# Substitutions in a minibinder against a DUF1573 domain-containing protein

The target, a bacterial DUF1573 domain-containing protein or possibly one domain of it: MKKLLLALAFIATGTFAFAQESNPNSPEISFETETIDYGTIDQGADGKREFVFTNTGKEPLIISNAQGSCGCTVPTWPREPIAPGEKAAIKVKYDTKRVGPFTKSVTIHSNAATSTKVIRIKGNVKKPEQVKTTPEKADKTSMMEESK

The starting design, a 63-residue minibinder: DLISILLEIIRRIIMRLERRLAAGGSPEEDERIRRMLIPLYYTRWLLKRMKRELERERARANQ

Co-folded model of the target and the binder:
């Protein structure tokens, strides 16, 4: 057996230095609230809400993508870097034409230490209430046709 | 000028990557695109800032 083959096998087991760089100064996305409850709202009511966040890290925060769990939940996010200590918002629009209870999420991807962040909306959209009334006509005859 | 040319190149790259991400792909491909977008957004922001600073310096030089 040649010692050369043993040396080659030893070299082939070279260290995979899988060093995960930890950045203690990395940006961090910190939301004031991670869930907004719309409560019970009428069909067609204003579906727009904002999730305010702060970059609590020491480097610029850059959001690369925000995605709703359905087409009914549409996020809008700032494309510009958010400076350390600066506040910004994720704007979310829910399609309030959809009647019924809802629970939906928005997934936010960024260069933050928490690189994938989930925020949530919930609520209940009710149909407009139909009040059954017996028609009561109060007919007033108008005498607006004056020949003077 | 050179900054405006670089901005246009980077805008086109970003737009293509954003379209691919919106169309959806494998989780691995989408993750790669998101990682590529981070430095591109940062570079675009820096170039826009440099362009504004040069425009301010030209305005002062004309006084």
């Amino acid at each position: 057996m040649k010692k050369l083959l043993l040396a080659l096998a030893f070299i082939a087991t070279g260290t995979f230095a899988f060093a995960q760089e930890s950045n203690p100064n990395s940006p961090e996305i910190s939301f004031e609230t991670e869930t907004i409850d719309y409560g019970t709202i009428d069909q067609g009511a204003d579906g727009k809400r904002e999730f305010v966040f702060t970059n609590t890290g020491k480097e610029p925060l850059i959001i690369s993508n925000a995605q709703g769990s359905c087409g009914c939940t549409v996020p809008t996010w700032p494309r510009e870097p958010i400076a350390p200590g600066e506040k910004a918002a994720i704007k979310v629009k829910y399609d309030t034409k959809r009647v019924g209870p809802f629970t939906k999420s928005v997934t936010i991807h960024s260069n933050a230490a928490t690189s994938t962040k989930v925020i949530r909306i919930k609520g209940n959209v009710k149909k407009p209430e139909q009040v059954k009334t017996t028609p009561e006509k109060a007919d007033k005859t108008s005498m607006m046709e004056e020949s003077k | 000028d050179l900054i405006s040319i670089l901005l246009e190149i980077i805008r086109r790259i970003i737009m293509r990557l954003e379209r691919r991400l919106a169309a959806g792909g494998s989780p691995e491909e989408d993750e790669r695109i998101r990682r590529m977008l981070i430095p591109l957004y940062y570079t675009r922001w820096l170039l826009k800032r440099m362009k504004r600073e040069l425009e301010r310096e030209r305005a002062r030089a004309n006084q």

The target site combines strand residues S64, N65, H109 and S110 with loop residues P60, I62, W77, R79, E80, P81 and N111. The starting binder meets it through L21 on helix 1 and R34, I38, Y41, Y42 and W45 on helix 2.

All structures and binding effects here are computed, and only experiments could confirm them. Each candidate carries substitutions in the binder and is compared with the parent sequence, the best design up to that point.

## L21Q and E31A

L21 lies against target N65, while E31 on helix 2 has no stable partner on the target. What follows from L21Q with E31A?

The candidate ranks lower. It cannot be placed reliably on the target, so no new contacts are available to show which substitution is responsible.

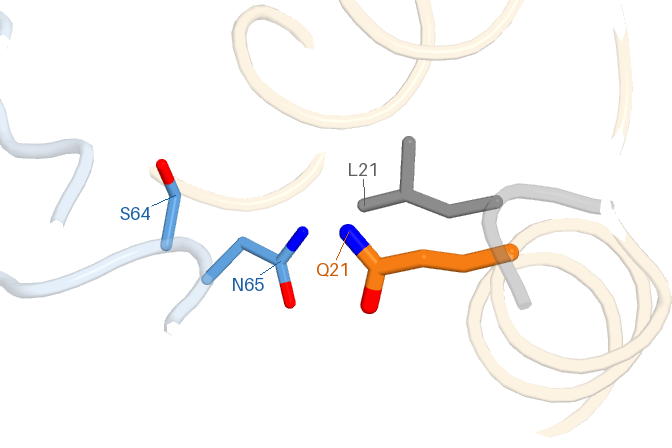
L21Q near target S64 and N65, with the old side chain gray, the new one orange and target residues blue. Each close-up shows one of several predicted models, with close polar atoms joined by dashes; the discussion ignores those that don't recur across predictions.

## P27E and P39R

Neither of these helix 2 prolines makes a lasting target contact. How does P27E with P39R compare?

It comes out ahead in the prediction and becomes the parent sequence. E27 stays clear of the target, and R39 only grazes target F18, so contacts explain little. Proline lacks the backbone NH needed for helical hydrogen bonding, and removing one or both may steady the helix carrying most of the interface.

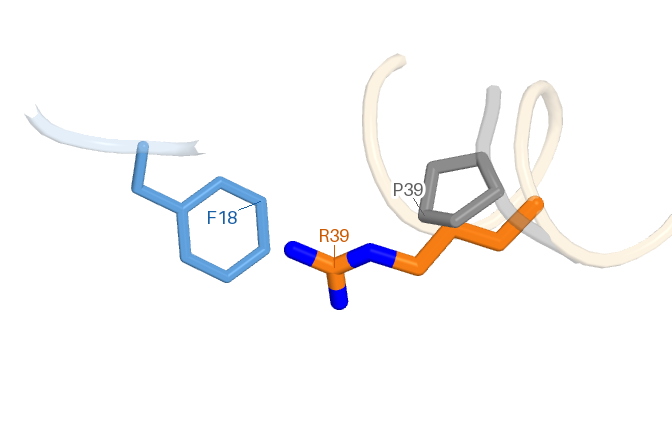
P39R beside target F18.

## E18R and R34H

E18 on helix 1 forms a salt bridge with target R79, and R34 rests against target S64 and H109. What do E18R and R34H do?

Together they are predicted to be deleterious. R18 hydrogen-bonds to the backbone of target S64 and touches W77, while H34 hydrogen-bonds to S64 and contacts N65 and H109. However, R18 also puts positive charge near target R79, and that repulsion may outweigh the new contacts.

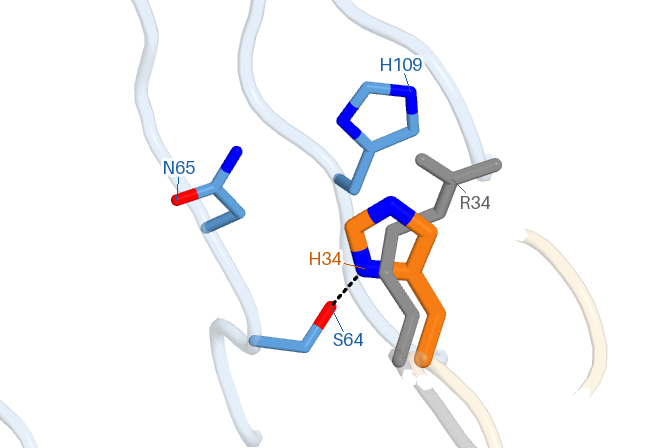
R34H with target S64, N65 and H109.

## L37D and Y41W

On helix 2, L37 brushes target S64, and Y41 lies across target I62, S64 and R79. Where does L37D with Y41W rank?

It ranks worse, with no dependable bound arrangement. Aspartate is a poor helix former and costly to shield from water, and tryptophan may fit this surface badly. Either could contribute.

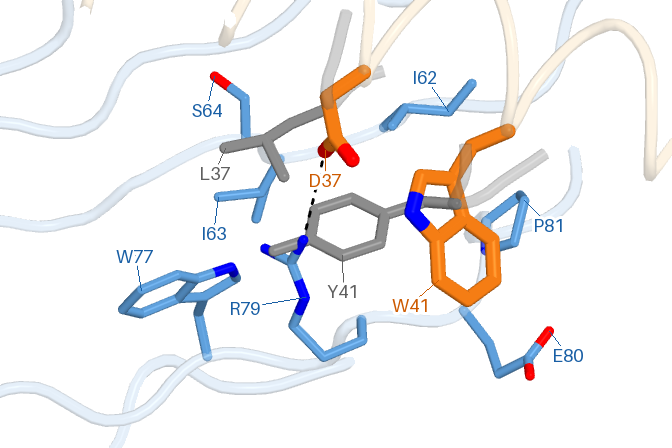
L37D and Y41W among target residues including I62, S64, W77 and R79.

## E18K and R34K

E18 pairs with target R79, and R34 contacts target S64 and H109. What happens with lysine at both positions?

This candidate is expected to be a much weaker binder, and its position is uncertain. K18 would replace attraction to target R79 with repulsion. K34 retains the charge but loses arginine's flat guanidinium group, which may matter against the target's histidine.

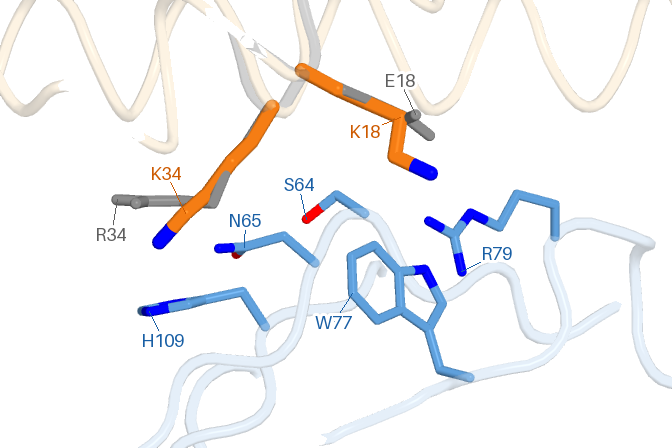
E18K and R34K overlaid on the earlier design's pose, near target S64, R79 and H109.

## E18V and L37T

E18 supplies the salt bridge to target R79, whereas L37 makes only slight contact with target S64. How do E18V and L37T fare?

They come out far behind in the prediction, without a clear binding mode. Valine cannot form the salt bridge, and both new residues branch at the beta carbon, which may also strain the helices.

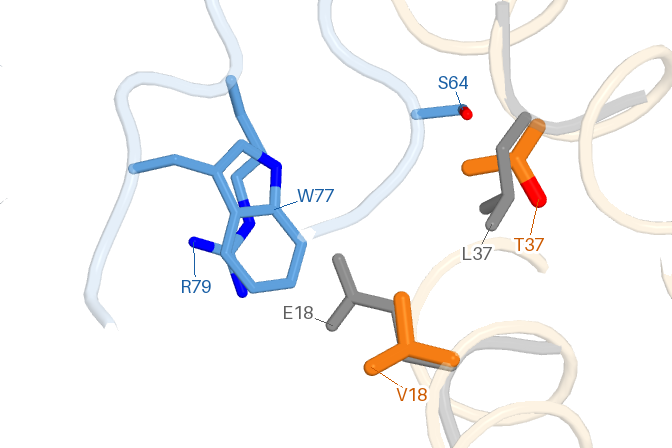
E18V and L37T overlaid on the earlier design's pose, near target S64, W77 and R79.

## E18A and Y41E

Both E18 and Y41 reach target R79, and Y41 also covers target I62 and S64. What is the effect of E18A with Y41E?

The pair ranks far lower, and no reliable complex emerges. An acid at 41 apparently cannot stand in for the one at 18, though losing the ring's contact with target I62 may also matter.

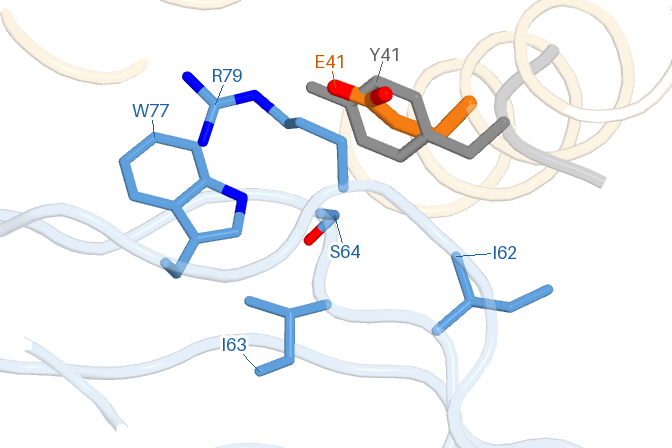
Y41E with target I62, I63, S64, W77 and R79.

## L21Y and L37V

L21 touches target N65, and L37 skims target S64. How does L21Y with L37V compare?

It is expected to be a weaker binder. Y21 still meets N65, and V37 sits more closely against S64. Binder R44 also gains a salt bridge with target E80, and binder W45 reaches target P60. These contacts do not explain the decline.

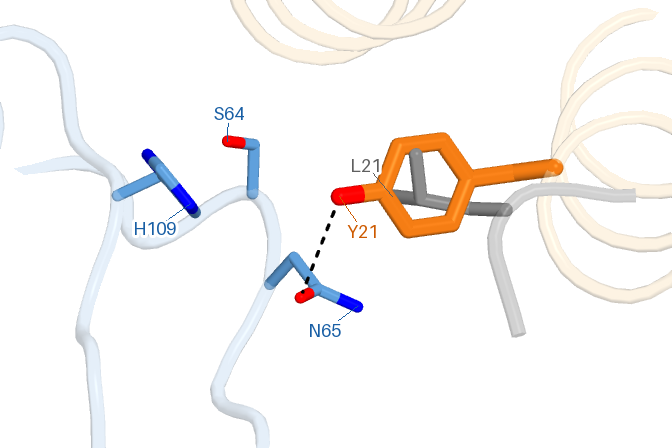
L21Y with target S64, N65 and H109.

## R34V and R44A

R34 leans on target S64 and H109, while R44, further along helix 2, just reaches target R79. What comes of R34V with R44A?

The prediction is strongly deleterious, and the binder's placement is unresolved. Valine probably lacks the reach to span S64 and H109. R34 has more contact to lose, but a contribution from R44A cannot be excluded.

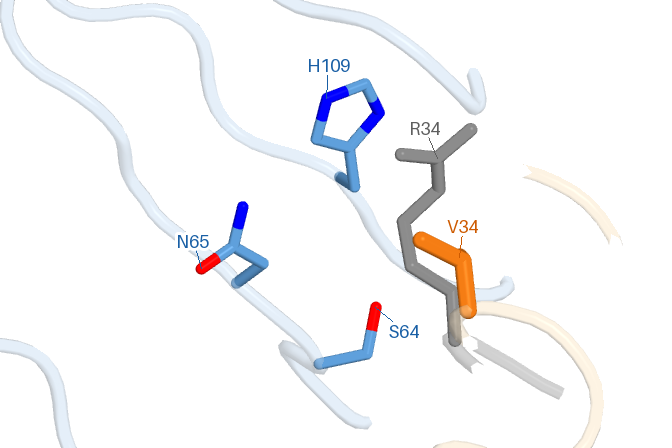
R34V with target S64, N65 and H109.

## L21I and R34K

L21 adjoins target N65, and R34 meets target S64 and H109. How do the conservative substitutions L21I and R34K rank?

They rank much worse, yielding no trustworthy model of the complex. Hydrophobicity at 21 and charge at 34 are preserved, so side-chain shape probably matters at one or both positions.

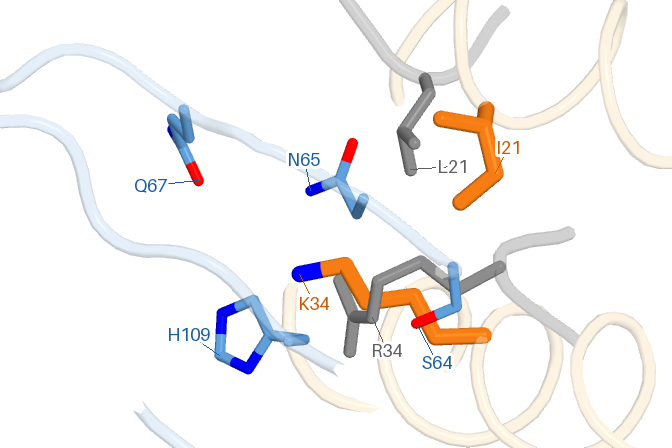
L21I and R34K near target S64, N65, Q67 and H109.

## L21Q and Y41K

L21 contacts target N65, and Y41 spans target I62, S64 and R79. What results from L21Q with Y41K?

This candidate comes out far ahead in the prediction and becomes the parent sequence, with E27 and R39 retained. Q21 keeps the N65 contact and hydrogen-bonds to the backbone of target S64. K41 lies along target I62 and hydrogen-bonds to the backbone of R79. Flexible side chains with polar tips plausibly suit these exposed backbone groups.

Binder R44 also pairs with target E80, and binder W45 meets target P60, although both contacts appeared in the lower-ranked L21Y/L37V candidate too. Since L21Q ranked lower alongside E31A, its value may depend on context, and neither substitution earns sole credit.

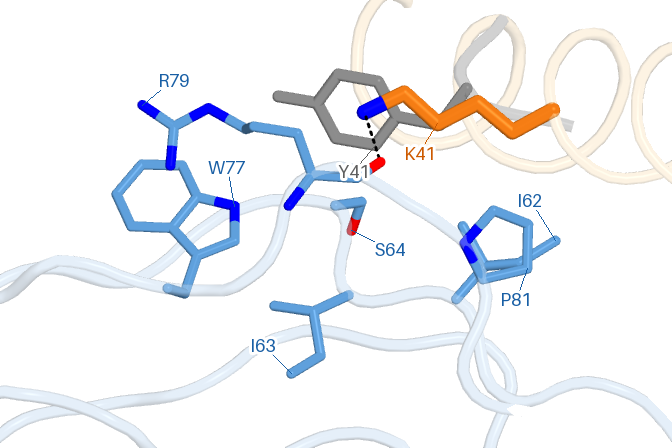
Y41K among target residues including I62, S64, W77 and R79.

## M15A and R58A

M15 on helix 1 and R58 on helix 2 have no persistent target contacts. What does alanine do at both?

The pair is predicted to be neutral, and the parent sequence stays. Neither alanine engages the target, consistent with both positions lying outside the interface.

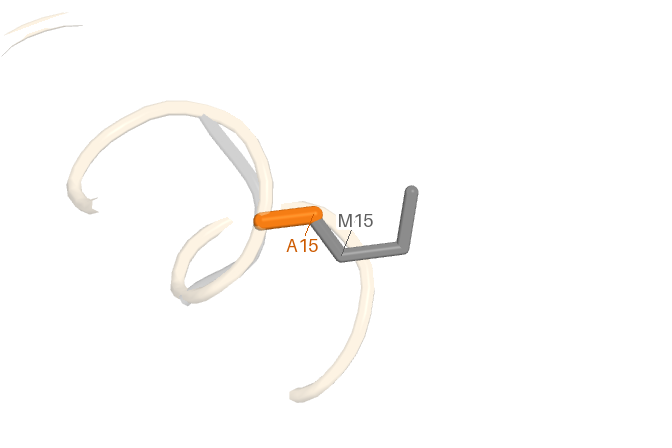
M15A, with the old binder overlaid on the new pose and no target residue close enough to draw.

## R39P and Y42F

R39 now has no stable target contact, while Y42 rests on target P60 and I62. How does R39P with Y42F fare?

It ranks far lower. F42 keeps both partners, P39 makes no lasting contact, and binder K48 even gains a salt bridge with target E80. Proline disturbing helix 2 would fit the earlier gain when both prolines were replaced, but the lost tyrosine hydroxyl could also count.

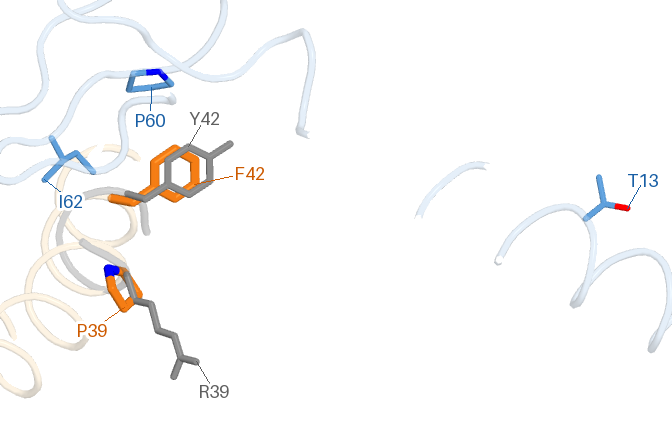
R39P and Y42F with target T13, P60 and I62.

## Q21R and K41F

Q21 and K41 hydrogen-bond to the target backbone at S64 and R79, and touch N65 and I62, respectively. What follows from Q21R with K41F?

A much weaker binder is expected, with no well-defined position on the target. Phenylalanine cannot supply lysine's hydrogen bond, and arginine may be too long to reproduce glutamine's.

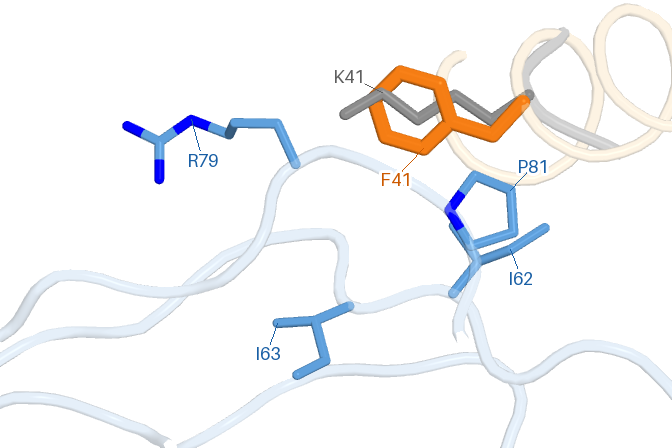
K41F overlaid on the earlier design's pose, near target I62, I63, R79 and P81.

## E18K and Y42H

E18 now only grazes target R79, and Y42 covers target P60 and I62. Where does E18K with Y42H land?

It falls far behind in the prediction, and its docking is uncertain. K18 could still repel target R79, while the smaller, more polar histidine may cover the nonpolar patch poorly.

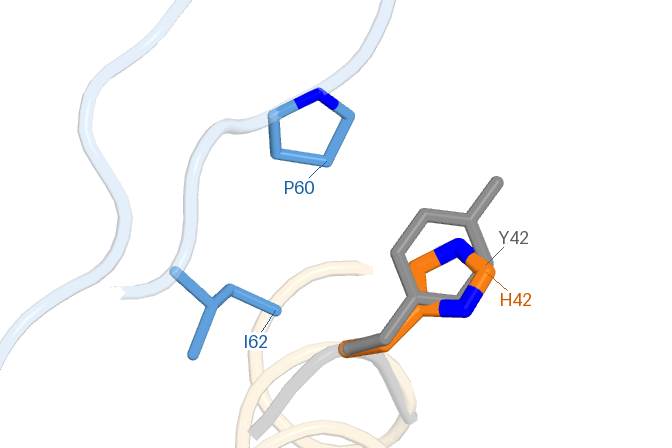
Y42H overlaid on the earlier design's pose, near target P60 and I62.

## R44H and K48L

R44 forms a salt bridge with target E80, which K48 on the same helix touches lightly. What is the effect of R44H with K48L?

The candidate ranks about level, so the parent sequence stays. Neither new residue holds a target contact, suggesting that the salt bridge adds little, perhaps because water competes for its charges.

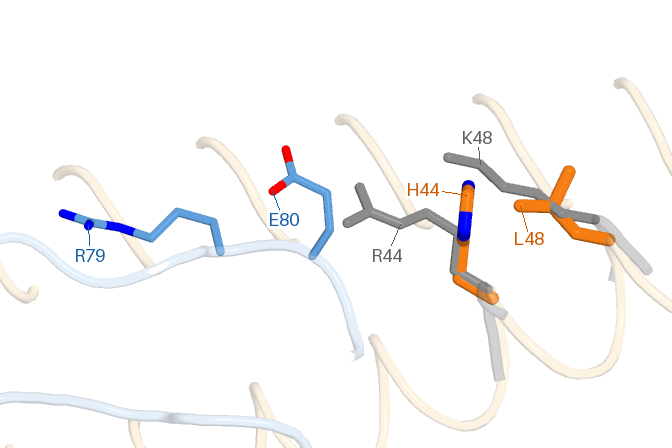
R44H and K48L with target R79 and E80.

## The resulting design

The best design carries L21Q, P27E, P39R and Y41K: DLISILLEIIRRIIMRLERRQAAGGSEEEDERIRRMLIRLKYTRWLLKRMKRELERERARANQ

It ranks far better than the start, and its interface is predicted with confidence.

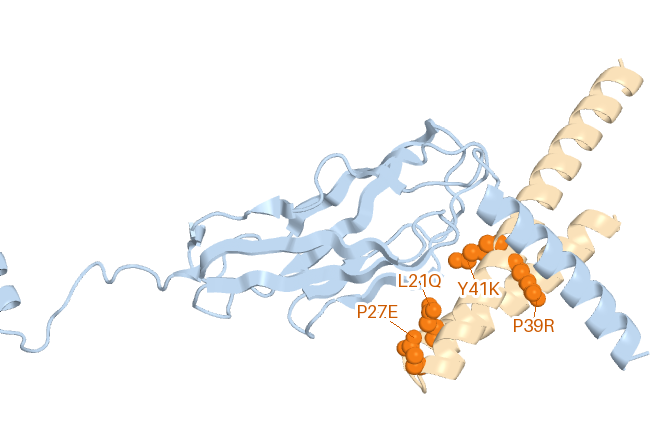
The final complex, with the target pale blue, the binder pale orange and side chains that differ from the start as orange spheres.

## What the target wants from a binder

The predictions favor glutamine at binder position 21 together with lysine at 41, reaching the target backbone at S64 and R79. They retain arginine at 34 against target S64, N65 and H109. Nonpolar contact comes from binder I38 on target I62, S64 and N111, Y42 on P60 and I62, and W45 on P60 and P81, although I38 and W45 were never varied.

The predictions also favor keeping binder E18, R34, L37 and Y42, since every candidate replacing one ranks lower, though always with a second substitution. They argue against positive charge at 18, proline at 39, and an aromatic or acidic residue in place of K41. Binder positions 15, 44, 48 and 58 appear more tolerant, even when a substitution gives up the salt bridge to target E80.